Substitutions in a minibinder against a Streptomyces barstar domain-containing protein

The target is a barstar (barnase inhibitor) domain-containing protein from Streptomyces.

Target sequence: MPVSARESNLREAGGLGPRSGKCTRDGSQPSVGEATQPTPVFPHLRYGDAVHAALTASGLSPDVMDAGVRTEEQGAQRELFLTVSWLRENPDLQDPVGLDLFWSHLTGWGARIGDDVVLLDVHELATPELLVDAARHLTEHRMARDWLPPFHALWEGAGPLNTALDHFDEQGVTW

Starting binder sequence: MERLSADDEFELNLDDITMVYIAEYNDGGEIVERRIRIEFKDKEAAEEFKAKNRGLFSFARELFEEFLR

Folding the sequences together gives this model.
């Protein structure tokens, strides 16, 4: 039981790239051609799109949007991420220090301004309206005042996304 | 394209909009990260792009998938 990083007893930690559903299993009839699919699949892109759309509709268009997958620091599993960035020159910022909102399917939402980092008190699949409220607060108050979510609600696509995240986690570190 | 290991990029509108590509980072021959990154030159470009497209990452993924096929 070498995998102790994420659930402590599931998979070997230590950079093992186990396997994939490549045609080497008994994919008896359908295994042909699956090697052409771009991998990894990014199951969270619609959530990123929903967050981007809400921010833009509220006048807080980000300068950079990132979505990706990485091996988490202990190498035991893959981590899906989103990053939403307003660079220091963005006119919506009150001072010349950029703002990031970041998301991981393992750790949820957080914010970064300079060297200051805070986790946001919202569900990992929070409705984008909450992220808009957080971003507006942070552009005005930075970290001088804690952000308190005005309500709690999930994104309308949270159910299907949560199912896709479970499937993604079951694949392990295979790319 | 100035991304690490980025091999296919896409560039739809180079004039006023910068869009980027899938970047791949390797450590010892193993992939450690892949990302889609979208950058805009300014706020007007970002708002104009949204008005024309249904979803930012969904649009980028379709472009890369077609390119790789």
């Amino acid at each position: 039981m070498p995998v102790s990083a994420r659930e402590s007893n599931l998979r070997e930690a230590g950079g093992l790239g186990p396997r994939s559903g490549k045609c080497t299993r008994d994919g008896s009839q359908p295994s042909v051609g699956e090697a052409t699919q771009p991998t990894p699949v990014f199951p969270h892109l619609r959530y990123g799109d929903a967050v981007h759309a809400a921010l833009t509709a509220s006048g807080l268009s980000p300068d950079v949007m990132d979505a990706g997958v990485r091996t988490e620091e202990q190498g035991a599993q893959r981590e899906l991420f989103l990053t939403v960035s307003w660079l220091r020159e963005n006119p919506d910022l009150q001072d010349p220090v950029g703002l990031d909102l970041f998301w991981s399917h393992l750790t949820g939402w957080g914010a970064r301004i300079g060297d200051d980092v805070v986790l946001l008190d919202v569900h990992e699949l929070a409705t984008p309206e909450l992220l808009v409220d957080a971003a507006r607060h942070l552009t005005e108050h930075r970290m001088a005042r804690d952000w308190l979510p005005p309500f709690h609600a999930l994104w309308e696509g949270a159910g299907p996304l949560n199912t896709a995240l479970d499937h993604f986690d079951e694949q392990g570190v295979t790319w | 394209m100035e991304r690490l290991s980025a091999d296919d990029e896409f560039e739809l509108n180079l004039d006023d909009i910068t869009m980027v590509y899938i970047a791949e980072y390797n450590d010892g021959g193993e992939i450690v990260e892949r990302r889609i990154r979208i950058e805009f030159k300014d706020k007007e470009a970002a708002e104009e792009f949204k008005a024309k497209n249904r979803g930012l990452f969904s649009f980028a993924r379709e472009l890369f998938e077609e390119f790789l096929r």

None of these binders has been made or assayed, so every structure and outcome is a prediction.

The first design applies p.Arg34Trp/p.Leu56Lys to the starting binder, our initial reference, and is predicted to bind far worse. In the reference, the binder's strand residue Arg34 lies against target Phe42 and Trp175, while its helical Leu56 meets target His52 and Met65. The variant cannot be placed reliably, so its contacts are unknown and neither substitution can be singled out.

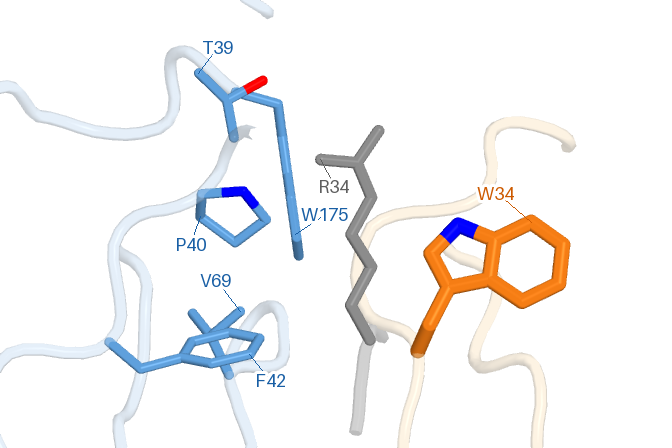
The p.Arg34Trp substitution, overlaid on the reference pose, with the old side chain gray, the new one orange and target residues, including Phe42 and Trp175, blue. Here and below, any dashes link polar atoms that lie close in one sampled model; the discussion ignores those that don't recur across predictions.

Next, p.Ala6Glu/p.Ile31Leu is computed to be favorable and becomes the reference. Binder position 6 makes no lasting target contact, and Leu31, in a loop, touches and hydrogen-bonds to target Trp175 as isoleucine does. The binder shifts and its Ile36 leaves target Leu45, but these contacts do not explain the gain.

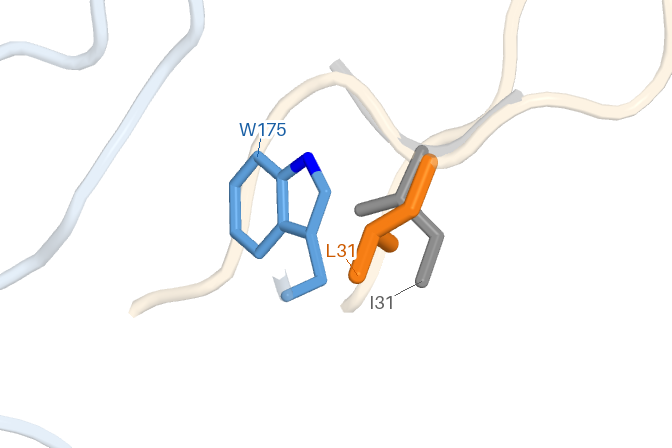
The p.Ile31Leu substitution beside target Trp175.

The design p.Ile38Leu/p.Leu56Gln/p.Arg61Gln/p.Leu68Ile is a much poorer predicted binder. It sits differently on the target, and its strand position 38 loses backbone pairing with target Met65. In its second helix, positions 56, 61 and 68 give up target His52, Leu45 and Phe42, respectively. With so much displaced, the cause cannot be assigned.

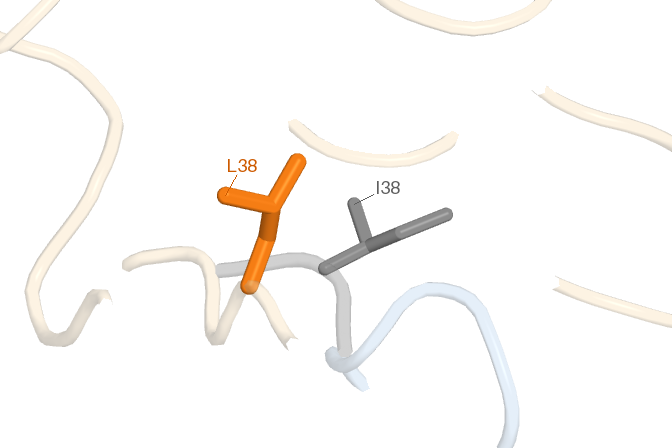
The p.Ile38Leu substitution, with the reference binder overlaid on the new pose.

The pair p.Glu47Lys/p.Phe57Leu is predicted to be tolerated, with no clear gain, so the reference stays. Binder position 47 only grazes the target with either charge. Phe57, in the binder's second helix, covers target Leu45, Gly48, Met65, Asp66 and Ala67. Leucine keeps most of this patch and the backbone hydrogen bond to target Asp49, suggesting that an aromatic ring is not essential.

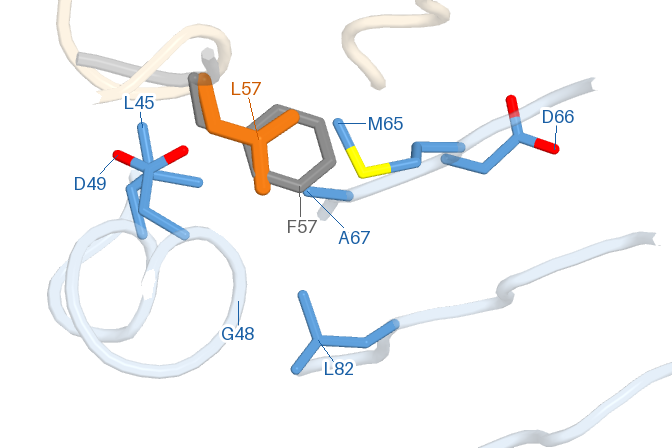
The p.Phe57Leu substitution among target Leu45, Asp49, Met65 and Ala67.

With p.Ile36Ala/p.Arg37Met/p.Gly55Arg/p.Phe57Arg, the design is far inferior by the score. The binder adopts another pose, in which Ala36 lacks isoleucine's contact with target Phe42, Met37 trades target Val64 and Asp66 for Arg6, and neither new arginine holds the target. A charge at binder position 57 plausibly suits its largely nonpolar patch poorly, though that substitution is not isolated.

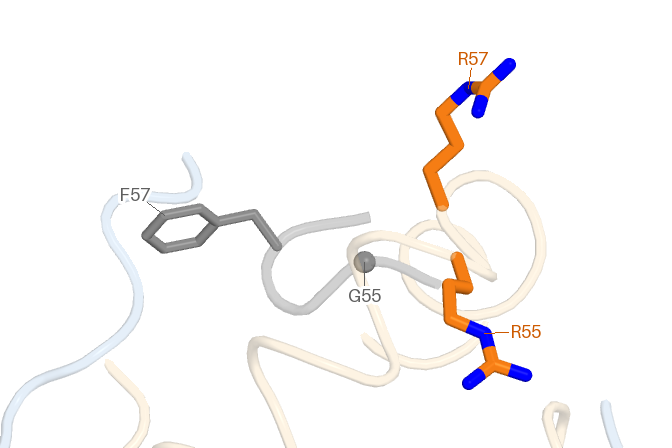
The p.Gly55Arg/p.Phe57Arg substitutions, with the reference binder overlaid on the new pose.

The combination p.Ala46Gln/p.Glu65Tyr is predicted to be advantageous and is carried forward. Ala46, in the binder's first helix, scarcely reaches target Ser61. In a shifted pose, the longer glutamine hydrogen-bonds to target His52, Thr56 and the backbone of Pro62. An amide can both donate and accept such bonds, making it the likelier contributor, since binder position 65 has no stable contact before or after.

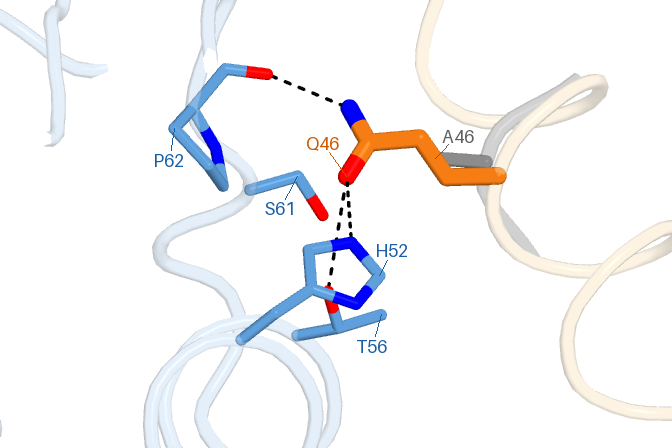
The p.Ala46Gln substitution near target His52, Thr56, Ser61 and Pro62, overlaid in the new pose.

Adding p.Met1Ser/p.Glu2Arg/p.Asp7Thr/p.Glu9Ile gives a better predicted binder and a new reference. None of these positions, in the binder's opening loop and first strand, engages the target steadily in either form. The pose adjusts and binder Lys50 comes against target Thr56. Reduced negative charge or a steadier strand might help, but the contacts offer no direct explanation.

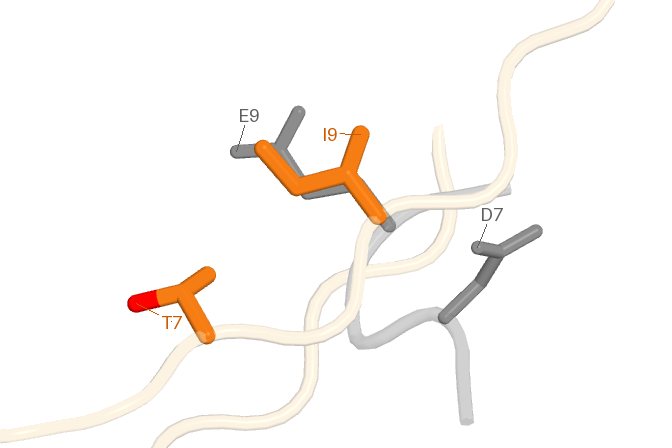
The p.Asp7Thr/p.Glu9Ile substitutions, with the previous binder overlaid on the new pose.

The design p.Ser5Ala/p.Lys50Phe is computed to be strongly unfavorable. Binder loop position 5 remains off the interface, while Phe50, in the first helix, loses lysine's contact with target Thr56 and finds no replacement. As the binder shifts, its Leu68 also parts from target Phe42. Either substitution could be behind the movement.

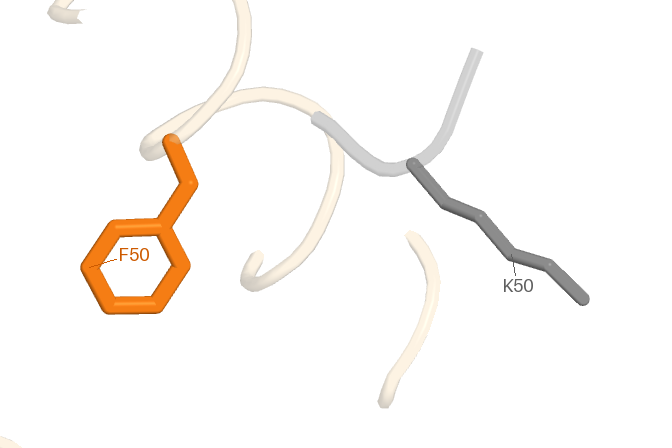
The p.Lys50Phe substitution, with the reference binder overlaid on the new pose.

Introducing p.Arg34Glu/p.Arg35Ser/p.Gln46Ala/p.Ser58Val is predicted to be damaging. On the binder's strand, position 34 loses target Trp175 and position 35 loses its salt bridge to target Asp66. On its helices, Ala46 cannot make glutamine's hydrogen bonds, and Val58, lacking a hydroxyl, holds target Asp49 only through the backbone. A new salt bridge from binder Glu33 to target Arg70 apparently does not compensate.

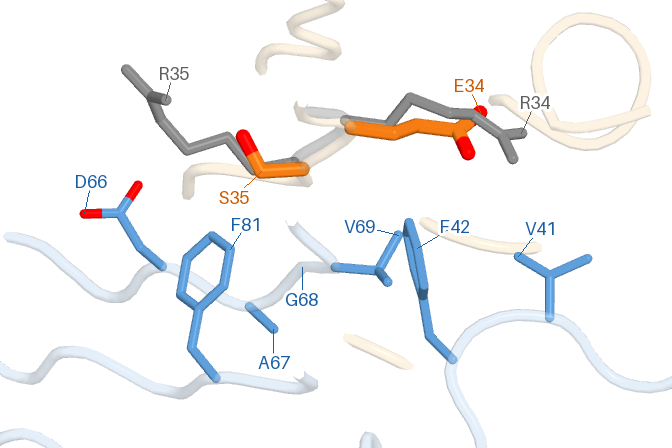
The p.Arg34Glu/p.Arg35Ser substitutions near target Phe42, Asp66, Val69 and Phe81.

For p.Lys50Phe/p.Leu56Val, predicted binding is about unchanged, and the reference is retained. Binder Phe50 now rests on target His52, Ala53 and Thr56, while the shorter Val56 keeps target Asp49 and His52 but loses Met65. Gains and losses may cancel. Phenylalanine at position 50 thus fares differently depending on the substitution that accompanies it.

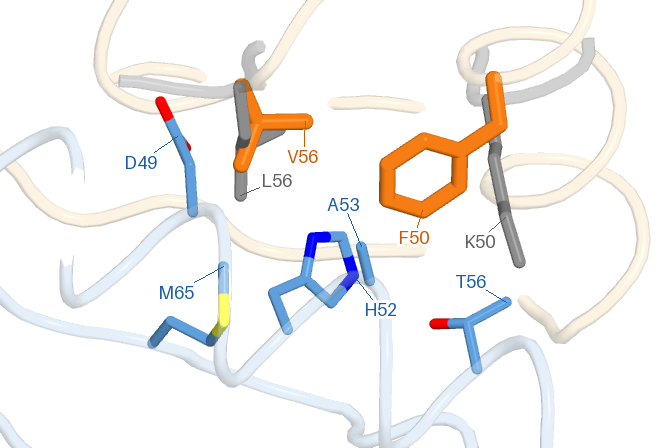
The p.Lys50Phe/p.Leu56Val substitutions near target His52, Ala53, Thr56 and Met65, overlaid in the new pose.

The design p.Leu12Ile/p.Phe40Tyr is inferior by the score. Binder Tyr40 keeps its strand pairing with target Asp63 and adds a hydrogen bond to target His52, although binder Lys50 leaves target Thr56. Binder position 12 has no persistent target contact. The cost might come from burying a hydroxyl or disturbing the binder's fold; an added hydrogen bond does not guarantee improvement.

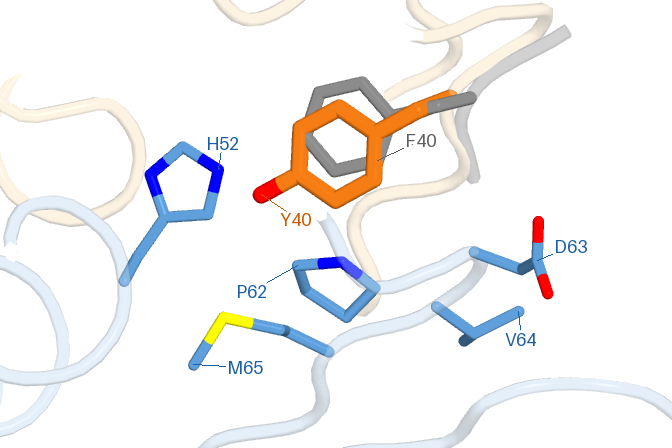
The p.Phe40Tyr substitution beside target His52, Pro62 and Asp63.

Combining p.Arg34Glu/p.Phe57Leu yields a poorer predicted binder. Binder Leu57 sits much as it does in the earlier, tolerated design, so suspicion falls on Glu34. It keeps its backbone pairing with target Val69, but both it and binder Leu31 lose target Trp175. Arginine's long, cationic side chain probably suits the target's aromatic Phe42 and Trp175 better than a shorter acid does.

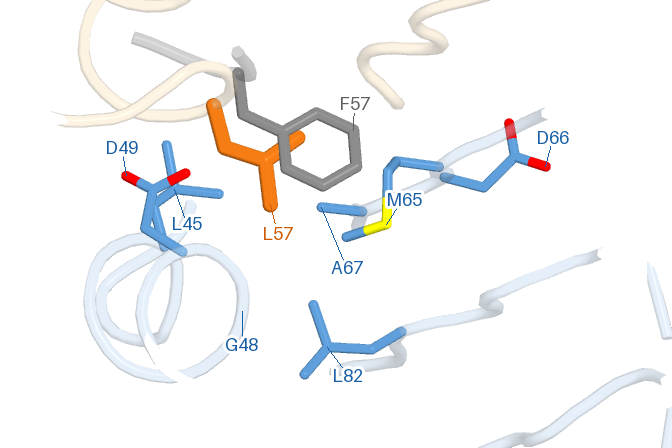
The p.Phe57Leu substitution with target Leu45, Gly48, Met65 and Ala67.

The set p.Arg34Asn/p.Arg37Gly/p.Phe40Tyr/p.Phe57Leu is predicted to be severely damaging. Binder Asn34 still reaches target Phe42 and Trp175, and binder Tyr40 and Leu57 behave broadly as before. Gly37 forfeits arginine's contact with target Val64 and its salt bridge to target Asp66. Glycine may also loosen the binder's pairing strand, though its share of the loss is uncertain.

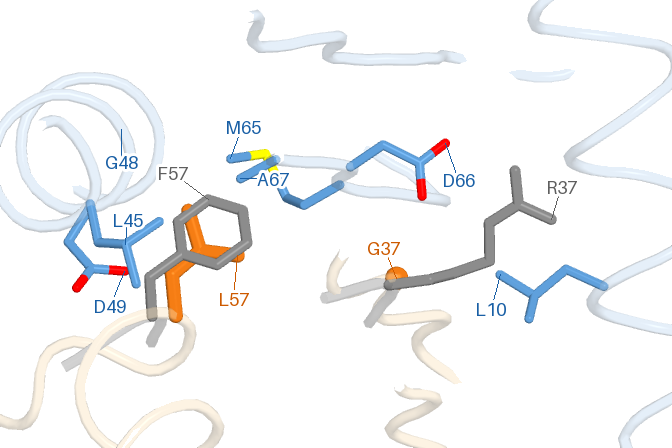
The p.Arg37Gly/p.Phe57Leu substitutions near target Leu45, Met65 and Asp66, overlaid in the new pose.

A design carrying p.Glu33Arg/p.Leu68Asn is predicted to bind much worse. Binder Glu33 lies against target Arg70 and Phe81, whereas Arg33 merely brushes that phenylalanine, perhaps repelled by the target's arginine. In the binder's second helix, polar Asn68 loses leucine's hydrophobic contact with target Phe42. Both substitutions could contribute.

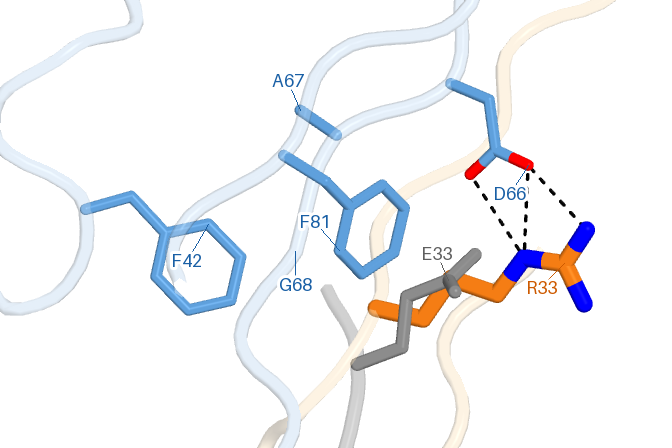
The p.Glu33Arg substitution near target Phe42, Asp66 and Phe81, overlaid in the new pose.

The pair p.Gln46Tyr/p.Phe57Met is computed to be highly unfavorable. Binder Tyr46 leans on target His52 and Thr56 without glutamine's hydrogen bonds. Binder Met57 retains target Leu45 and Ala67 but loses Gly48, Met65 and Asp66. Lost polar bonding and thinner coverage of the patch are both plausible causes.

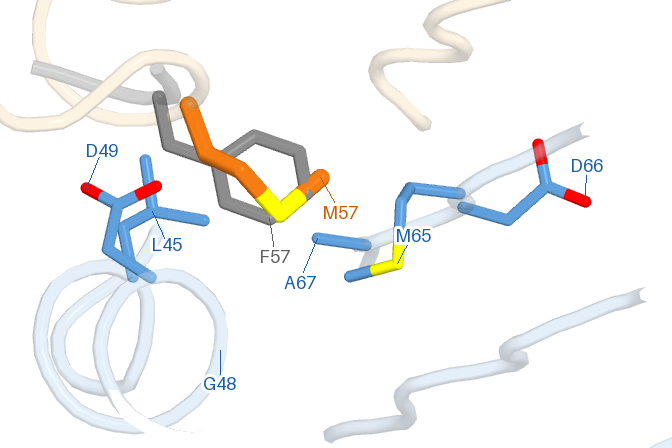
The p.Phe57Met substitution among target Leu45, Asp49, Met65 and Ala67, overlaid in the new pose.

The best design overall carries p.Met1Ser/p.Glu2Arg/p.Ala6Glu/p.Asp7Thr/p.Glu9Ile/p.Ile31Leu/p.Ala46Gln/p.Glu65Tyr. It is predicted to bind far better than the starting binder, with a confidently modelled interface.

Final binder sequence: SRRLSETDIFELNLDDITMVYIAEYNDGGELVERRIRIEFKDKEAQEEFKAKNRGLFSFARELFYEFLR

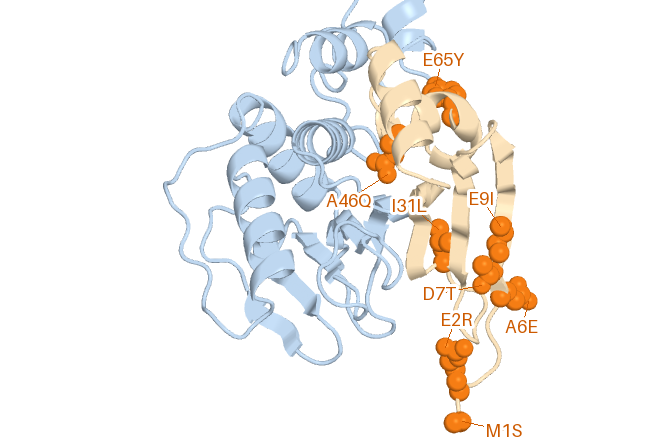
The final complex, with the target pale blue, the binder pale orange and side chains that differ from the start as orange spheres.

The predictions favor a binder whose residues 32 to 40 form a strand paired, backbone to backbone, with the target stretch from Asp63 to Thr71. Along it, they favor Glu33 beside target Arg70 and Phe81, Arg34 against target Phe42 and Trp175, hydrophobic Ile36 on target Phe42, Arg35 and Arg37 at target Asp66, and Phe40 by target His52. On the binder's helices, they favor a hydrogen-bonding glutamine at 46, phenylalanine or leucine at 57 over target Leu45 and Met65, a serine at 58 for target Asp49, and nonpolar side chains at 56 and 68.

They disfavor designs that reverse the charge at binder position 33 or 34, remove the arginines facing target Asp66, replace Gln46, or put polar or charged side chains at 56, 57 or 68. Designs with binder Tyr40 or Met57 also fare worse. Because every design combines substitutions, each of these single-position preferences remains an inference.